How can a small helical protein cover an oily surface while also satisfying the acidic side chains and backbone polar groups scattered across it? That is the problem posed by this site on a YCII-related domain-containing protein from Actinomycetes. Every structure here, and every gain, loss or lack of change, is a computational estimate rather than a measurement.

Target sequence: MRFLLMHRLDESASEAWNPSPEFVARMGGLVEDWINRGILITAEGVHPSAKGARVRKEHGAAVSATDGPFTEAKEVIGGFVLINAADRAEAVAHAAQYADLFDAVEVEVRQVVEFEDLPA

Starting minibinder, with 66 residues and two helices: SPPSYLRQQALFSLFVRLYMELLRRARRRRAAAGGGDPTEEEERRERREVLEETVAEILARVEELQ

Predicted complex (target, then binder):
Amino acid sequence: MRFLLMHRLDESASEAWNPSPEFVARMGGLVEDWINRGILITAEGVHPSAKGARVRKEHGAAVSATDGPFTEAKEVIGGFVLINAADRAEAVAHAAQYADLFDAVEVEVRQVVEFEDLPA
Amino acid sequence: SPPSYLRQQALFSLFVRLYMELLRRARRRRAAAGGGDPTEEEERRERREVLEETVAEILARVEELQ
Repeated sequence: MRFLLMHRLDESASEAWNPSPEFVARMGGLVEDWINRGILITAEGVHPSAKGARVRKEHGAAVSATDGPFTEAKEVIGGFVLINAADRAEAVAHAAQYADLFDAVEVEVRQVVEFEDLPA
Repeated sequence: SPPSYLRQQALFSLFVRLYMELLRRARRRRAAAGGGDPTEEEERRERREVLEETVAEILARVEELQ
């Protein structure tokens, strides 16, 4: 099974930039372990919401666009990690290892839909 | 100080991308040199060497921002 680990963060919160050699080593160790075990599929990070936009389509209305920053949201998309896991419990355990790299983060864990999920 | 868009999560994703690219290059170099299918141990050694290279590159770039 594949799981999406959605990294969410509060852009209004103070976020210390502190890229120590220790942080880089811990991150590298996790990445190597996950590749060796076939857990890691891919990961992407995104720029702050100030550089982004929302496109919205509501029932009965024209498509609209709103520029960032998204100051009304408590948490915004910071990026994602795509992983293999046997079940949700294992995916949550992997997400906890990922989250532990950071001082503060919310990681939303969601199972990816597969073709076999379609009804016969 | 580093740009506000270089958060720890962004660094994680950039690390993954660099590691995957360097690993792809290492595998291509082995194939071009006439290497056969690697053993499990050869693959693990290759991944560790690429990991060390990736760590060094990321640290060098991070130090330039400080």

Each candidate makes its substitutions in the working design, the best binder so far, and is compared with it.

## Candidate 1

What does P2W do in the binder's opening loop?

Prediction: The substitution is predicted to be neutral and is not kept. Proline rests against target W17, whereas tryptophan finds no lasting partner, suggesting that this contact matters little.

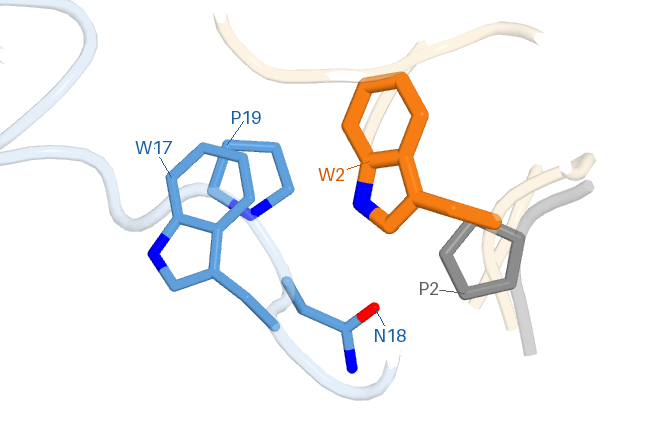
P2W near target W17, N18 and P19, with the old side chain gray, the new one orange and target residues blue. Only one of the repeated predictions is pictured each time, with dashes for its possible hydrogen bonds; a bond that most other predictions lack is treated as absent in the text.

## Candidate 2

How does Q8P fare at the start of the first helix?

Prediction: Predicted affinity increases, and Q8P joins the working design. Proline keeps glutamine's contacts with target F23 and F102 and adds W17. Its nonpolar ring probably suits these aromatic neighbors, and a helix's first turn tolerates its missing amide hydrogen.

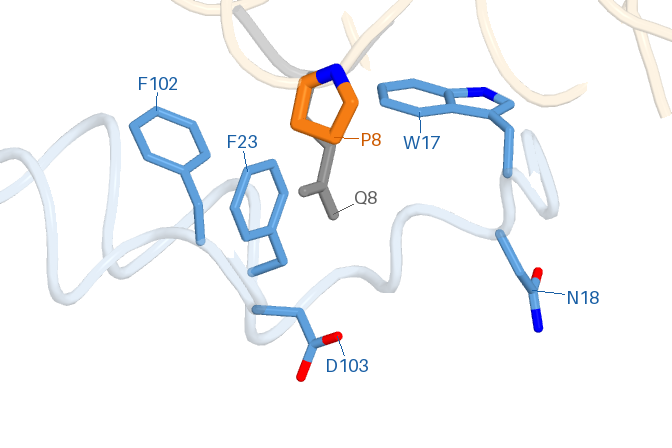
Q8P with target W17, F23 and F102.

## Candidate 3

What follows from D37N, between the helices?

Prediction: Predicted binding is essentially unchanged, so D37 stays. The substitution removes a charge, but neither side chain steadily touches the target.

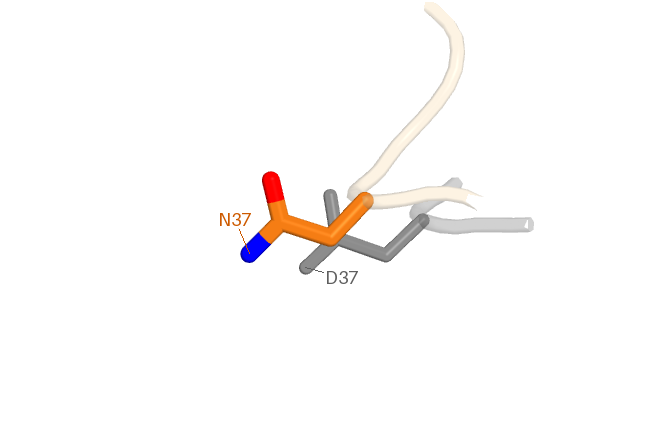
D37N, with no target residue near enough to draw.

## Candidate 4

What is the effect of Q9P, early in the first helix?

Prediction: It is predicted to be beneficial and is carried forward. Glutamine touches target H7 and F102; proline keeps H7 and exchanges F102 for target L9, G78 and G79. The compact ring plausibly fits close to the strand where these glycines leave room. Elsewhere, contacts shift, and binder R47 gains a salt bridge to target E32.

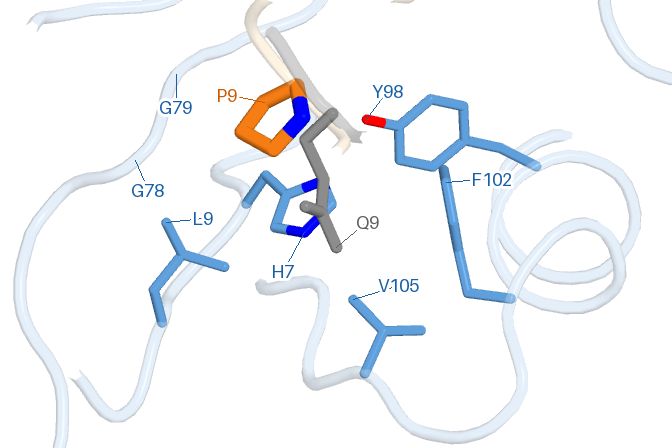
Q9P with target H7, L9, G78, G79 and F102.

## Candidate 5

What happens with M20R/V62I, one substitution in each helix?

Prediction: This is a better predicted binder and becomes the working design. Arginine preserves methionine's contact with target I35 and adds hydrogen bonds to the target backbone at L40 and I41. Valine lies against target P19, while isoleucine only grazes that area. The hydrogen bonds are a plausible explanation, but the pair does not isolate either substitution.

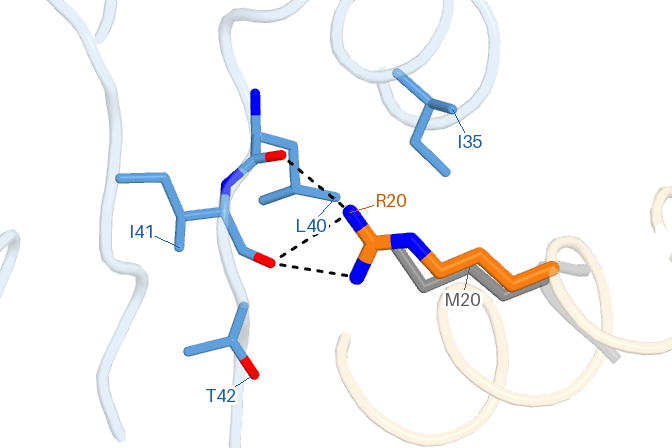
M20R with target I35, L40, I41 and T42.

## Candidate 6

How does L11K/L51M, also spanning both helices, compare?

Prediction: Predicted affinity decreases sharply, and both leucines stay. Binder L11 nestles among target W17, P19, F23 and M27, but lysine retains only the first two. Methionine at 51 keeps leucine's contacts with target G28 and E32. A charge in a hydrophobic pocket is probably costly, though methionine may contribute.

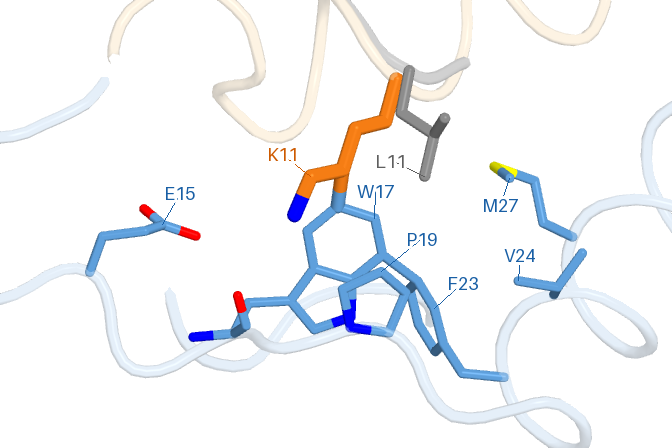
L11K with target W17, P19, F23 and M27.

## Candidate 7

What does R47P do within the second helix?

Prediction: It is predicted to impair binding and is dropped. Proline still touches target E32 and N36 but loses arginine's salt bridge to the former and hydrogen bond to the latter. It may also strain the helix.

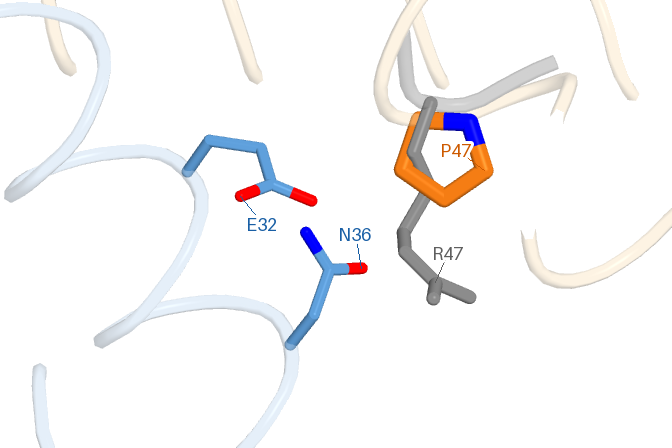
R47P with target E32 and N36.

## Candidate 8

What comes of P9A/L11F in the first helix?

Prediction: The predicted effect is negative, so neither is kept. Alanine holds target H7 but gives up L9, G78 and G79, while phenylalanine loses leucine's contact with target F23. Either change could loosen the fit.

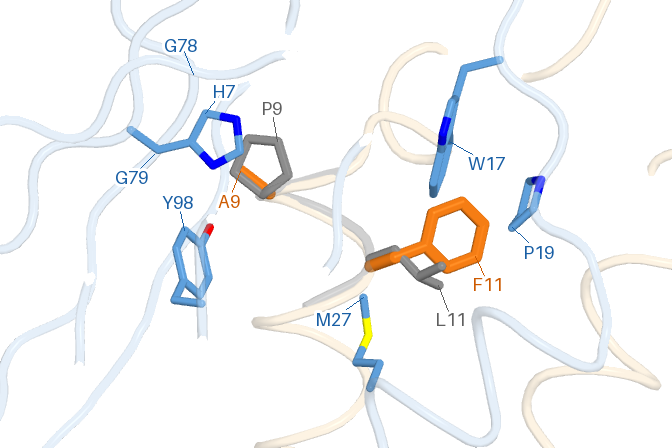
P9A/L11F with target H7, W17, P19, M27, G78 and G79.

## Candidate 9

How does binding respond to L11Q/L51T?

Prediction: The pair is predicted to be deleterious and is set aside. Of binder L11's four partners, glutamine keeps only target W17. Threonine still meets target G28 and replaces packing against E32 with a hydrogen bond, while binder R47 loses its salt bridge. Reduced nonpolar contact at either position could be responsible.

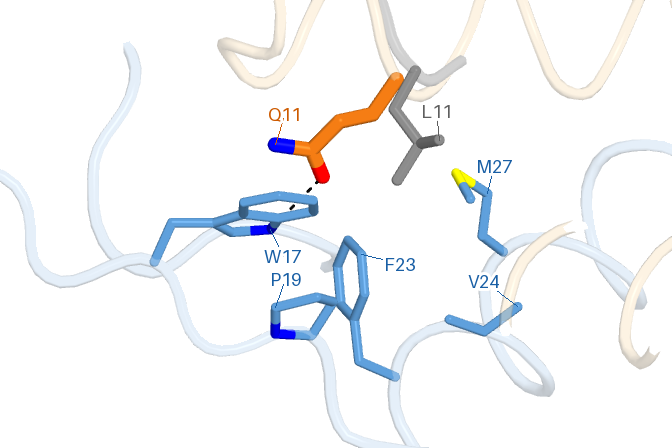
L11Q with target W17, P19, F23 and M27.

## Candidate 10

What about P2V/R17M, in the opening loop and first helix?

Prediction: The predicted effect is neutral, and the working design stands. Proline now only brushes target W17, whereas valine contacts W17 and P19 and forms a main-chain hydrogen bond with W17. Methionine forfeits arginine's salt bridge to target E44. The changes may cancel, or both may be unimportant.

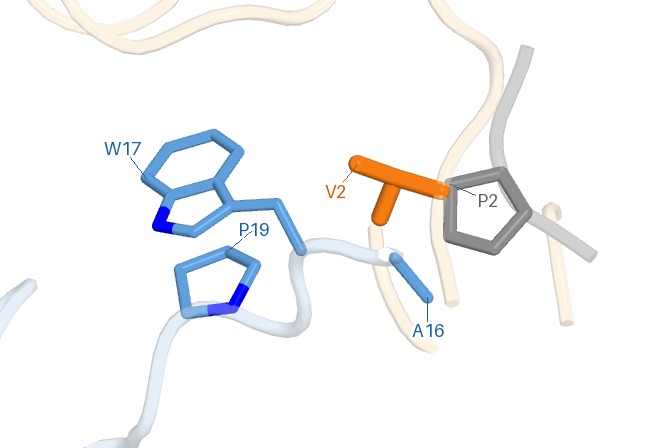
P2V with target A16, W17 and P19.

## Candidate 11

Where does Y5R/R20F, in the same loop and helix, lead?

Prediction: The result is a far poorer predicted binder and is discarded. Binder position 5 loses its contact with target H47. Phenylalanine at 20 merely skims target I41, losing arginine's backbone hydrogen bonds and its contact with target I35. Both losses may count.

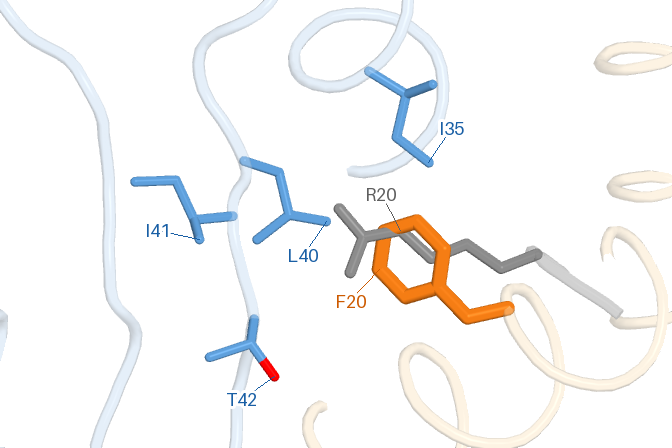
R20F with target I35, L40, I41 and T42.

## Candidate 12

What does the isomer swap L51I do in the second helix?

Prediction: Predicted affinity decreases, so leucine remains. Both side chains touch target G28 and E32, so their own contacts do not explain the result. Isoleucine's branching near the backbone may shift the helices, consistent with binder Y19 losing target E32 and binder R20 losing target I35.

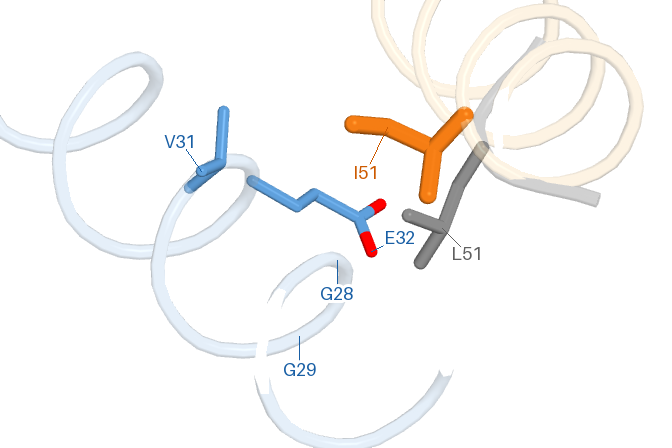
L51I with target G28, G29, V31 and E32.

## Candidate 13

How does R20Y fare in the first helix?

Prediction: It is predicted to be strongly deleterious and is not adopted. Tyrosine keeps the contact with target I35 but makes neither backbone hydrogen bond, and binder R47 loses its salt bridge. Since methionine and phenylalanine also lack those bonds, arginine's reach and multiple donors appear important here.

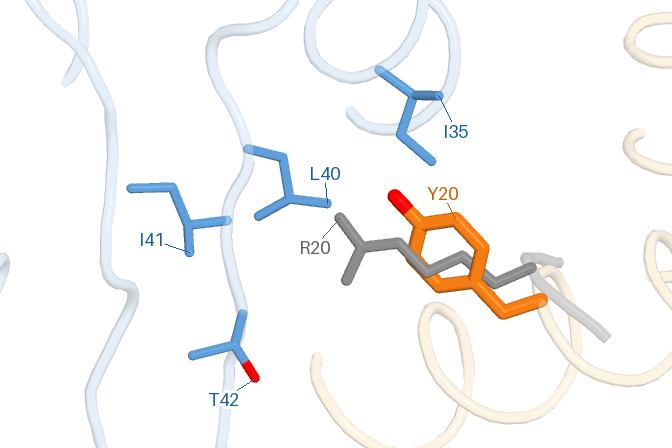
R20Y with target I35, L40, I41 and T42.

## Candidate 14

What does L11F do by itself?

Prediction: It is predicted to impair binding, and leucine stays. Phenylalanine retains all four of leucine's partners and adds target V24, so its contacts offer no clear cause. The rigid ring may fit less comfortably. Binder R7 loses its hydrogen bond to the target V46 backbone, but that also happens in neutral candidate 10.

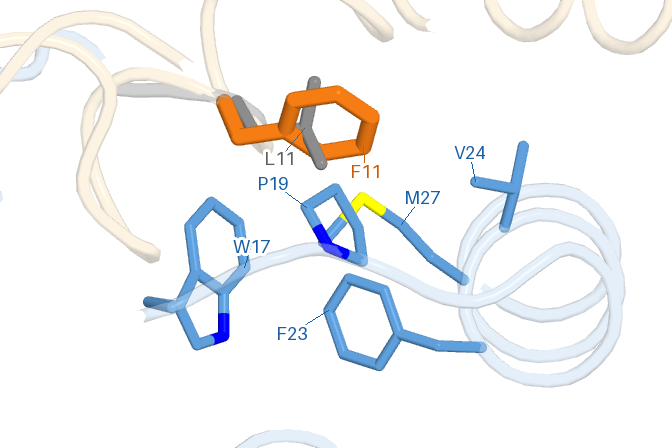
L11F with target W17, P19, F23, V24 and M27.

## Candidate 15

What is the effect of S4E in the opening loop?

Prediction: Predicted affinity is about the same, and serine is retained. Glutamate settles against target P48, which serine hardly reaches, but its charge finds no partner.

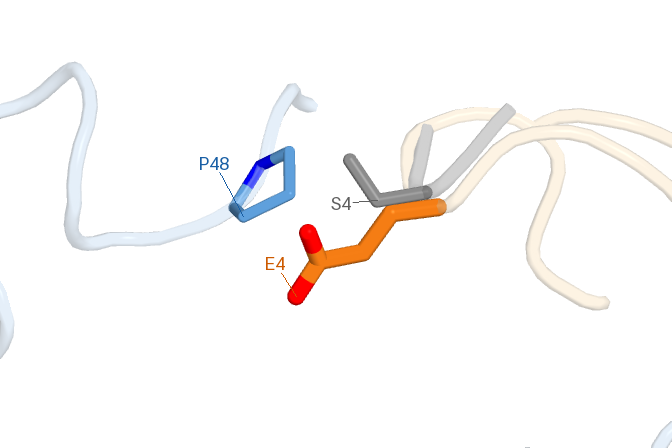
S4E with target P48.

## Candidate 16

How does I58W in the second helix compare?

Prediction: The predicted effect is negative, so isoleucine stays. Tryptophan trades target V24 for P19 and M27, while binder L11 loses its own contact with target M27. The bulky ring may intrude on space that leucine already fills.

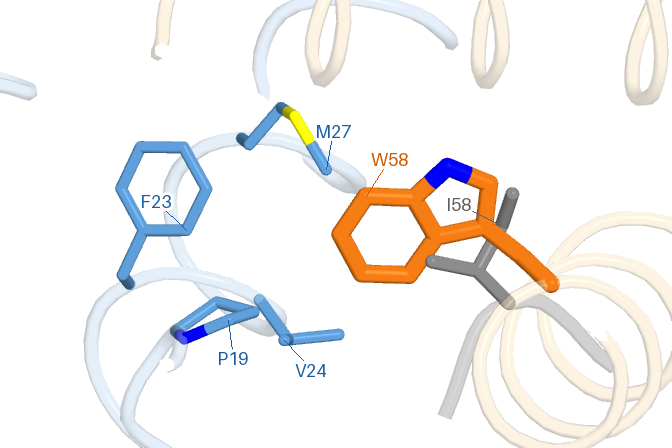
I58W with target P19, F23, V24 and M27.

## The resulting design

The best design overall carries Q8P/Q9P/M20R/V62I. It is a far better predicted binder than the start, with a confidently modelled interface.

Final sequence: SPPSYLRPPALFSLFVRLYRELLRRARRRRAAAGGGDPTEEEERRERREVLEETVAEILARIEELQ

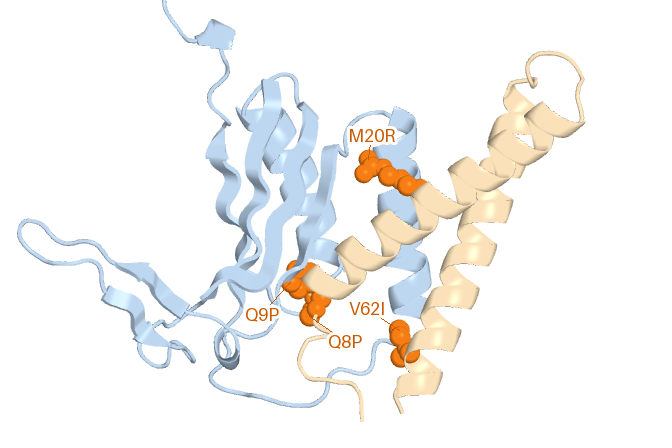
The final complex, with the target pale blue, the binder pale orange and side chains that differ from the start as orange spheres.

## What this target wants

The predictions favor a first helix that begins with prolines at binder positions 8 and 9, facing the target's aromatic residues and strands, followed by leucine at 11 in the hydrophobic pocket. Binder F12, F15 and V16 extend this nonpolar face, although no candidate varies them.

They also favor arginine at binder position 20, reaching the target backbone at L40 and I41, and at 47, pairing with target E32 and N36. Leucine at 51 and isoleucine at 58 suit the second helix, while the substitutions tried at loop positions 2, 4 and 37 matter little.

The predictions argue against aromatic rings at binder positions 11 and 20, tryptophan at 58, isoleucine at 51 and proline at 47. Polar or charged residues at 11 also look unfavorable, though they appear only in paired substitutions.